Antibody Fv mutants against a Clostridioides difficile DHH family phosphoesterase

Target sequence, possibly a single domain of the phosphoesterase: WEVQSKVSSIVLTQDMMNRNNISFNDVDGITTYTRDIKGIEVGILFKEKKQNEIKVSFRSKNYVDVSEIAKLFGGGGHVRAAGCTIRDSIDNAKKMVLEAVLKSI

Starting Fv: VH: QVQLQQSGAELSKPGASVKMSCKASGYTLTYYTFHWIKQRPGQGLEWIGYIVDYYGYTEYNQNFKDKATLTADKSSSTAYMELSSLTSEDSAVYYCARNTKNGLYWGQGTTLTVSS VL: DIQLTQSPSSLAVSAGDNVTMSCKSSQSLLFDDADFHDLAWYQQKPGQSPKLLIYWASKRPSGVPDRFTGSGSGTDFTLTISRVQVEDLAIYYCHQNEDLMTFGGGTKLEIK

This is the structural model for those sequences.
């Protein structure tokens, strides 16, 4: 779990999901948990679907339109719930996405 | 509103390359994501790819990976698309677009004609 | 990639008729079990850029007449135009942006 300036994020690699017998689709509710932490406006989940394919899920609590953030990276969704797929390393996906989210707060 | 201004019509020969531009103006944003879309005469819409100008991050439709190269100059808020090894199949209107909360916001289009 | 299949490819109707056109997705467009779908409908009149008619499968932006109605869920979506007018002559495209953006092949509407 990482928290910075009203932003919370979790990273799930393929290895982490495999070791815990968790399917790729079973963890989408975690993004809501990352948002629901006290003092957090935006929760983010980074899921590694395969090497260099990162599914990013967003949830916002009060005022950030996460669909606009997702659209920067070719995705979309609703004002409070959105997602995108980034075809890059998990580290690069985190850097780009977290910077974009922090500029929205 | 951010306005998208595309470069003018192009006439090219088979086998050549062409580079067209799309400039965003008006409201200043930190990042611009430029989508590119092809429409042949009397045909539907084909998404080519996008670029995020600040990062130079690109995604391509697999069908265009060997045809199109997307670049950007974030200092001028301008995206470029280069089409290589032109054939008559590349004759089309090429739109740039932004995906906004009000749907796609389209540039005026650049017409490319590839003739022998 | 998500494929969008539109039907019919063309329609010819009289002014005042109601029309229905279909867009089928190769994958569900339901976002994360939320009750919305990232499917849009665009109208393209001759010589013009496409214009948004419907977003999230069923929402109509301001300025779009209420005779345009979007419906459907999952993989099956419908655009209905009631009391078709001569100005509705256009090609209608469905569009998804779940991942890599795609468009349907279009439905051409002609007025007899």

The site spans a helical face (Glu68, Lys71 to Phe73, Met96, Glu99, Ala100, Lys103), a glycine-rich stretch from Gly74 to His78, and strands and a loop bearing Arg59, Ile86 and Arg87. Target residues have no prefix, while H: and L: mark the binder's heavy and light chains, each numbered sequentially. All structures and binding effects are computed, not measured.

The first mutant is H:Tyr55Phe. The tyrosine rests against Phe73 and Met96 and hydrogen-bonds to Glu99 and the Met96 backbone. The mutation is predicted to enhance binding, and this becomes the running best. Phenylalanine lies against all three residues, while H:Tyr54 takes over the bond to Glu99. A plain ring probably suits this largely nonpolar patch.

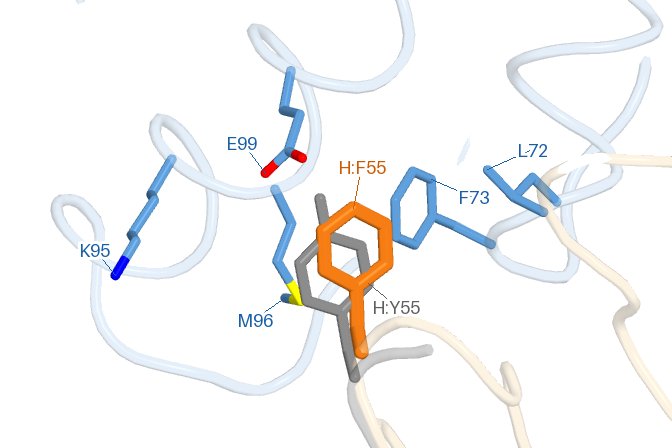
H:Tyr55Phe near Phe73, Met96 and Glu99, with the old side chain gray, the new one orange and target residues blue. The close-ups each come from a single predicted structure, whose polar contacts are dashed; the text goes by what most predictions agree on, which may be fewer bonds.

In H:Tyr31Ile + L:Phe31Asn + L:Asp33Glu, the original tyrosine touches Leu72, Ala100 and Lys103, the phenylalanine meets Ala81 and Ala82, and the aspartate grazes Arg59. The model expects binding to rise, and all three mutations join the running best. H:Ile31 keeps Leu72 and Ala100, and L:Asn31 skims Gly76 and Gly77. L:Glu33 pairs with Arg59, hydrogen-bonds to Ser57 and covers Ala82 and Gly83, while L:Asp32 gains a salt bridge to Lys55. Better charge pairing may explain the gain, though no mutation is isolated.

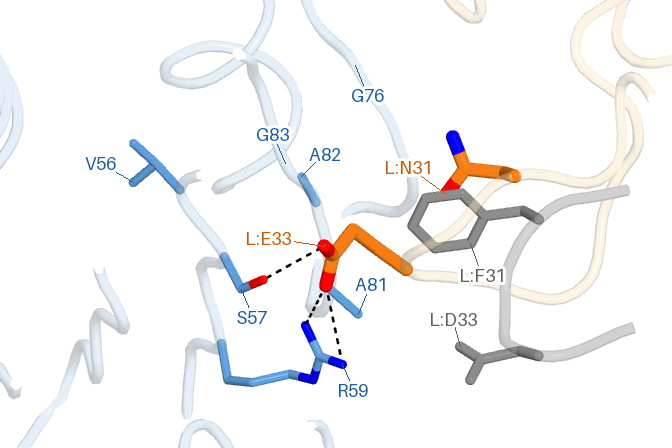
L:Asp33Glu + L:Phe31Asn near Ser57, Arg59 and Ala82, with the old binder laid onto the new pose.

H:Thr30Ile + H:Tyr54Arg + H:Glu59Phe replaces a threonine grazing Lys103, a tyrosine against Glu99 and Lys103, and a glutamate bonded to Arg87. Predicted affinity is reduced. Isoleucine reaches Lys103, arginine pairs with Glu99 but sits near positive Lys103, and phenylalanine touches Arg87 without the salt bridge or backbone bond. Repulsion and lost bonds may both contribute.

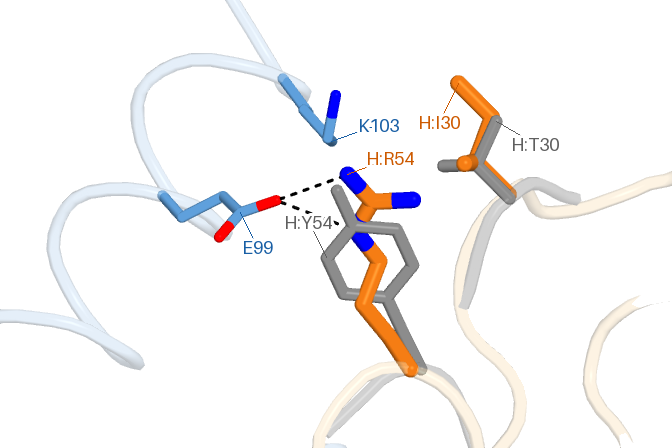
H:Tyr54Arg + H:Thr30Ile beside Glu99 and Lys103.

H:Tyr54Phe removes the hydroxyl that bonds to Glu99. This mutant is modelled to associate about as readily as the running best and is not kept. The ring still lies on Glu99 and Lys103, suggesting that the hydrogen bond is dispensable.

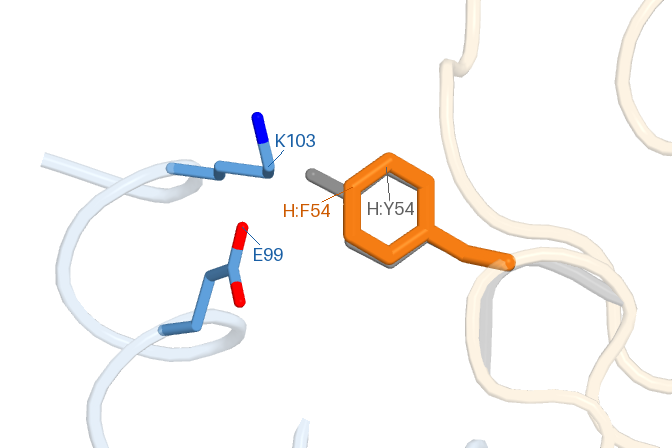
H:Tyr54Phe beside Glu99 and Lys103.

L:Asn31Met + L:Glu33Asp + L:Phe36Glu changes the asparagine skimming Gly76 and Gly77, the partner of Arg59, and a ring on Gly77. Computed binding is on par with the running best, which stays. Methionine makes little contact, L:Glu36 meets His78, and H:Thr100 loses its bond to Lys71. L:Asp33 reproduces the glutamate's contacts, so either acid seems to serve here.

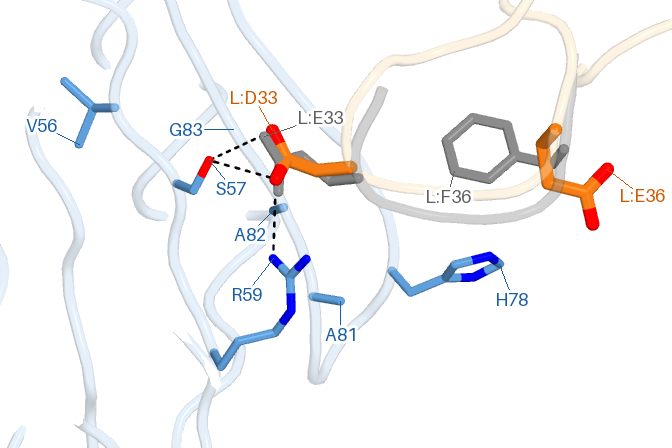
L:Glu33Asp + L:Phe36Glu with Ser57, Arg59 and His78.

H:Thr100Trp enlarges a residue whose backbone bonds to Lys71. The prediction is essentially no effect on binding, and the threonine stays. Tryptophan only brushes Glu68 and Lys71, while the H:Lys101 backbone bonds to both, perhaps compensating.

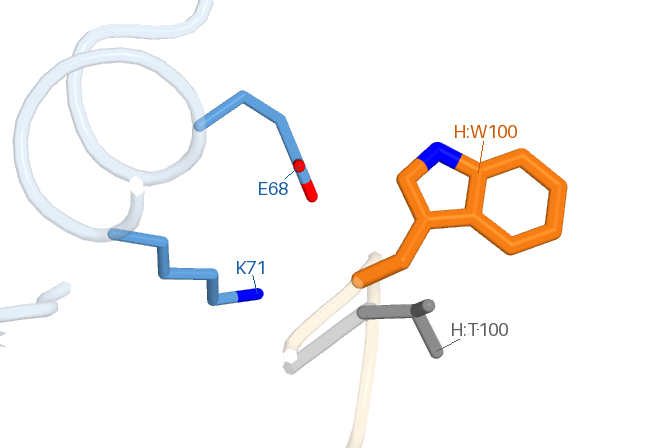
H:Thr100Trp near Glu68 and Lys71.

H:Lys101Glu + L:Trp56Asn + L:Asp99Phe alters a lysine brushing Glu68 and Lys71, a ring on His78, and an acid paired with Arg87. The model expects binding to fall sharply. The new glutamate approaches negative Glu68, asparagine finds no lasting contact, and phenylalanine hardly reaches Arg87. L:Asn97 also loses its bond to Gly74. Poorer charge matching and lost packing probably add up.

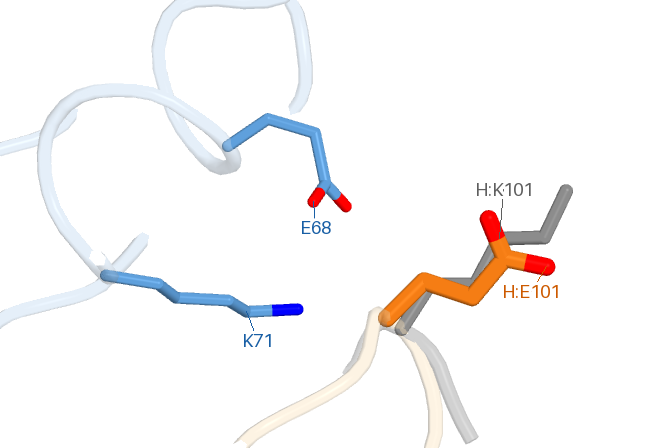
H:Lys101Glu near Glu68 and Lys71.

H:Tyr50Phe trims a tyrosine that covers Phe73 and Gly74 and bonds to the Phe73 backbone. Predicted affinity is about unchanged, and the tyrosine is retained. The bond goes but the packing remains, so the ring appears to matter more.

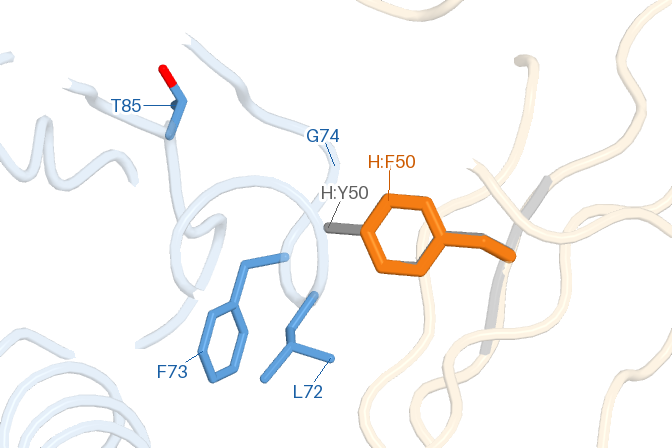
H:Tyr50Phe beside Phe73 and Gly74.

In H:Asn99Leu + L:Glu33Asp + L:Asn97Trp, the old residues respectively touch Lys71, pair with Arg59, and bond to the Gly74 and Gly75 backbone. The mutant is predicted to associate less readily than the running best. Leucine adds contact with Gly74 and aspartate keeps Arg59, but tryptophan merely skims the glycines, and H:Thr100 releases Lys71. The lost hydrogen bonds plausibly outweigh gains elsewhere.

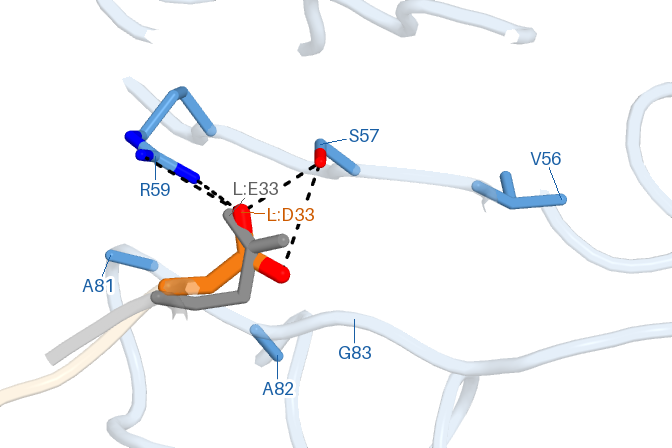
L:Glu33Asp with Ser57, Arg59 and Ala82.

H:Tyr50Lys + H:Asn99Asp + L:Phe36Ser replaces the ring on Phe73 and Gly74, the asparagine on Lys71, and the ring on Gly77. Modelled binding is far weaker than that of the running best. Lysine keeps the Phe73 backbone bond without the packing, serine has no stable contact, and H:Ile31 and H:Thr33 lose packing on the helical face. New salt bridges from H:Asp99 to Lys71 and H:Lys101 to Glu68 apparently cannot compensate.

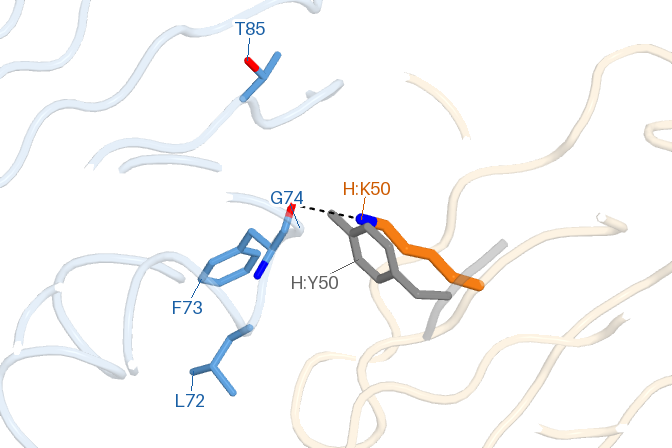
H:Tyr50Lys beside Phe73 and Gly74.

H:Tyr57Ser + L:Glu33Ile + L:Asn97Arg changes a tyrosine that lies on Ile86 and Met96 and bonds to the Arg87 backbone, along with the partners of Arg59 and of Gly74 and Gly75. The prediction is greatly reduced binding. The model cannot place this mutant reliably, so no new contacts explain the result, though losing three anchors together is a plausible cause.

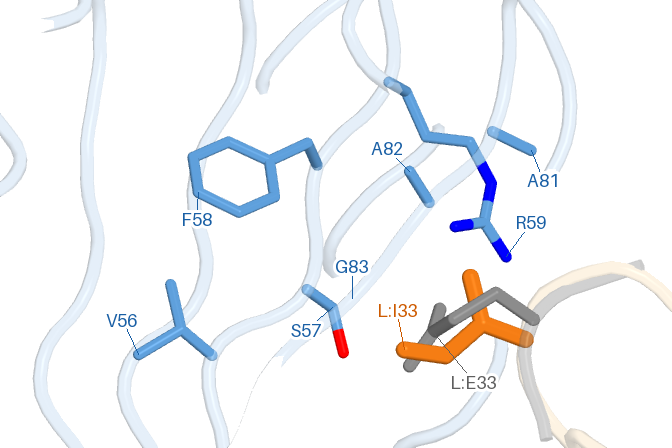
L:Glu33Ile with Ser57, Arg59 and Ala82.

H:Tyr57Arg + L:Phe36Tyr + L:Asn97Lys exchanges the tyrosine on Ile86 and Met96, the ring on Gly77, and the asparagine bonded to Gly74 and Gly75. Binding is expected to fall steeply. Arginine pairs with Asp88 but leaves Ile86, lysine loses the glycine bonds, and H:Glu59 loses its bonds to Arg87. These losses seem to dominate, even though L:Tyr36 adds a bond to the Gly77 backbone.

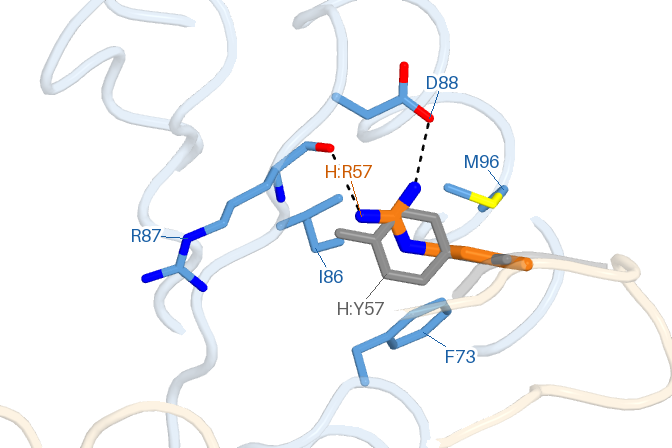
H:Tyr57Arg among Ile86, Arg87, Asp88 and Met96.

In H:Thr33Leu + H:Tyr57Trp + L:Trp56Leu, the old threonine and tyrosine bond to the backbones of Leu72 and Arg87, and the old tryptophan rests on His78. Predicted affinity is much reduced. H:Leu33 and H:Trp57 still pack but lose those bonds, the latter bonding to Asp88 instead. L:Leu56 only grazes Gly77 and His78, and the salt bridges to Lys55 and Arg59 break as one forms to Lys47. The added bulk may disturb the fit.

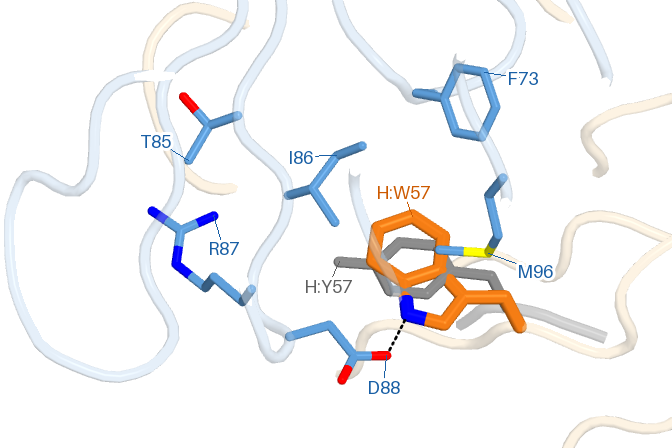
H:Tyr57Trp among Ile86, Arg87, Asp88 and Met96.

H:Ile31Met lengthens the side chain on Leu72 and Ala100. The mutant is computed to associate about as readily as the running best, which keeps isoleucine. Methionine holds both contacts and adds Lys103, suggesting that either nonpolar residue suffices.

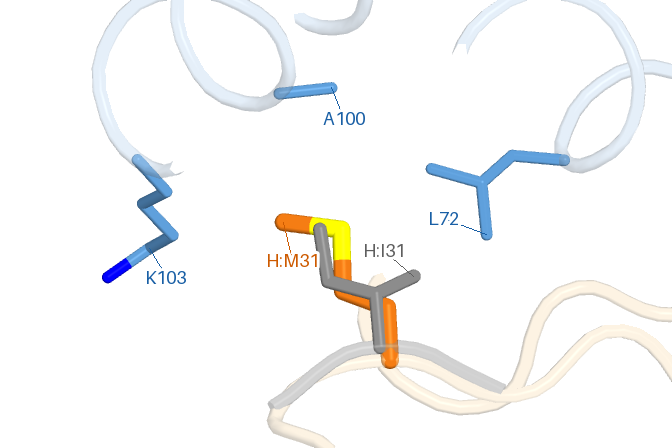
H:Ile31Met with Leu72, Ala100 and Lys103.

H:Ile31Trp + H:Tyr57Ala + L:Phe36Asn changes the isoleucine on Leu72 and Ala100, the tyrosine on Ile86 and Met96, and the ring on Gly77. Predicted binding is far weaker than that of the running best. No dependable structure emerges, so crowding by tryptophan and the loss of two rings remain conjectures.

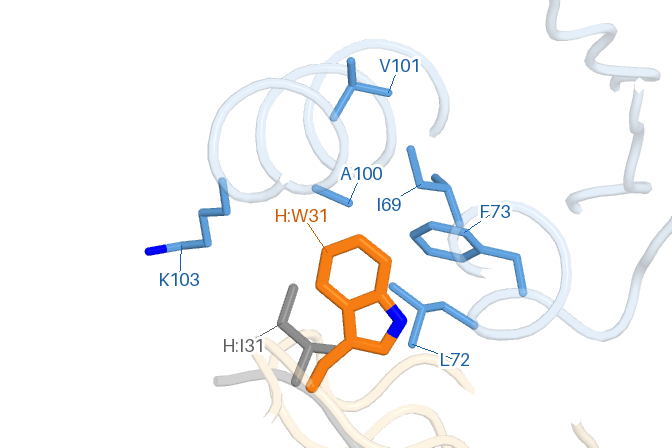
H:Ile31Trp near Leu72, Ala100 and Lys103, with the mutant laid onto the earlier design's pose.

H:Tyr54Lys + H:Tyr57Asp + L:Asn97Leu replaces hydrogen-bond partners of Glu99, Arg87, and Gly74 and Gly75. The model predicts a large loss of binding. Lysine has no steady partner, aspartate bonds to Asn92 but sits by negative Asp88, and leucine scarcely meets Gly74. The binder shifts, with H:Ile31 leaving Leu72 and Ala100, probably reflecting both lost anchors and repulsion.

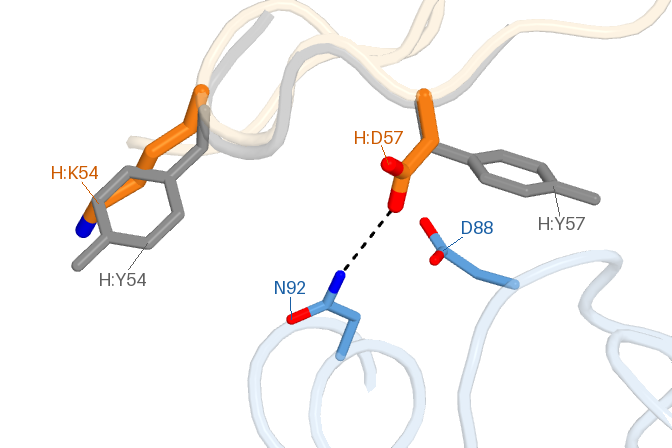
H:Tyr57Asp + H:Tyr54Lys with Asp88 and Asn92, the old binder laid onto the new pose.

The overall best carries H:Tyr31Ile + H:Tyr55Phe + L:Phe31Asn + L:Asp33Glu and is predicted to bind far better than the start, with a confidently modelled interface.

Final Fv: VH: QVQLQQSGAELSKPGASVKMSCKASGYTLTIYTFHWIKQRPGQGLEWIGYIVDYFGYTEYNQNFKDKATLTADKSSSTAYMELSSLTSEDSAVYYCARNTKNGLYWGQGTTLTVSS VL: DIQLTQSPSSLAVSAGDNVTMSCKSSQSLLNDEADFHDLAWYQQKPGQSPKLLIYWASKRPSGVPDRFTGSGSGTDFTLTISRVQVEDLAIYYCHQNEDLMTFGGGTKLEIK

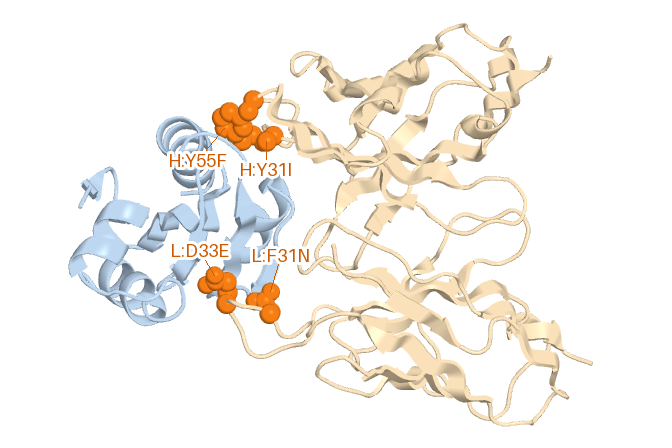
The final complex, with the target pale blue, the binder pale orange and side chains that differ from the start as orange spheres.

On the helical face, the predictions favor nonpolar packing: phenylalanine at H:55, isoleucine or methionine at H:31, and rings at H:50 and H:54, where either hydroxyl can go. They favor acids facing the target's basic residues, at L:32 for Lys55, L:33 for Arg59, and H:59 and L:99 for Arg87.

They also favor keeping the backbone-binding side chains of H:Thr33, H:Tyr57 and L:Asn97, and the L:Trp56 ring on His78. Every mutant that replaces one is predicted to bind worse, although each carries other mutations too. The changes to avoid appear to be placing like charges beside Glu68, Asp88 or Lys103, and trading ring packing or these backbone bonds for bulk or a new salt bridge.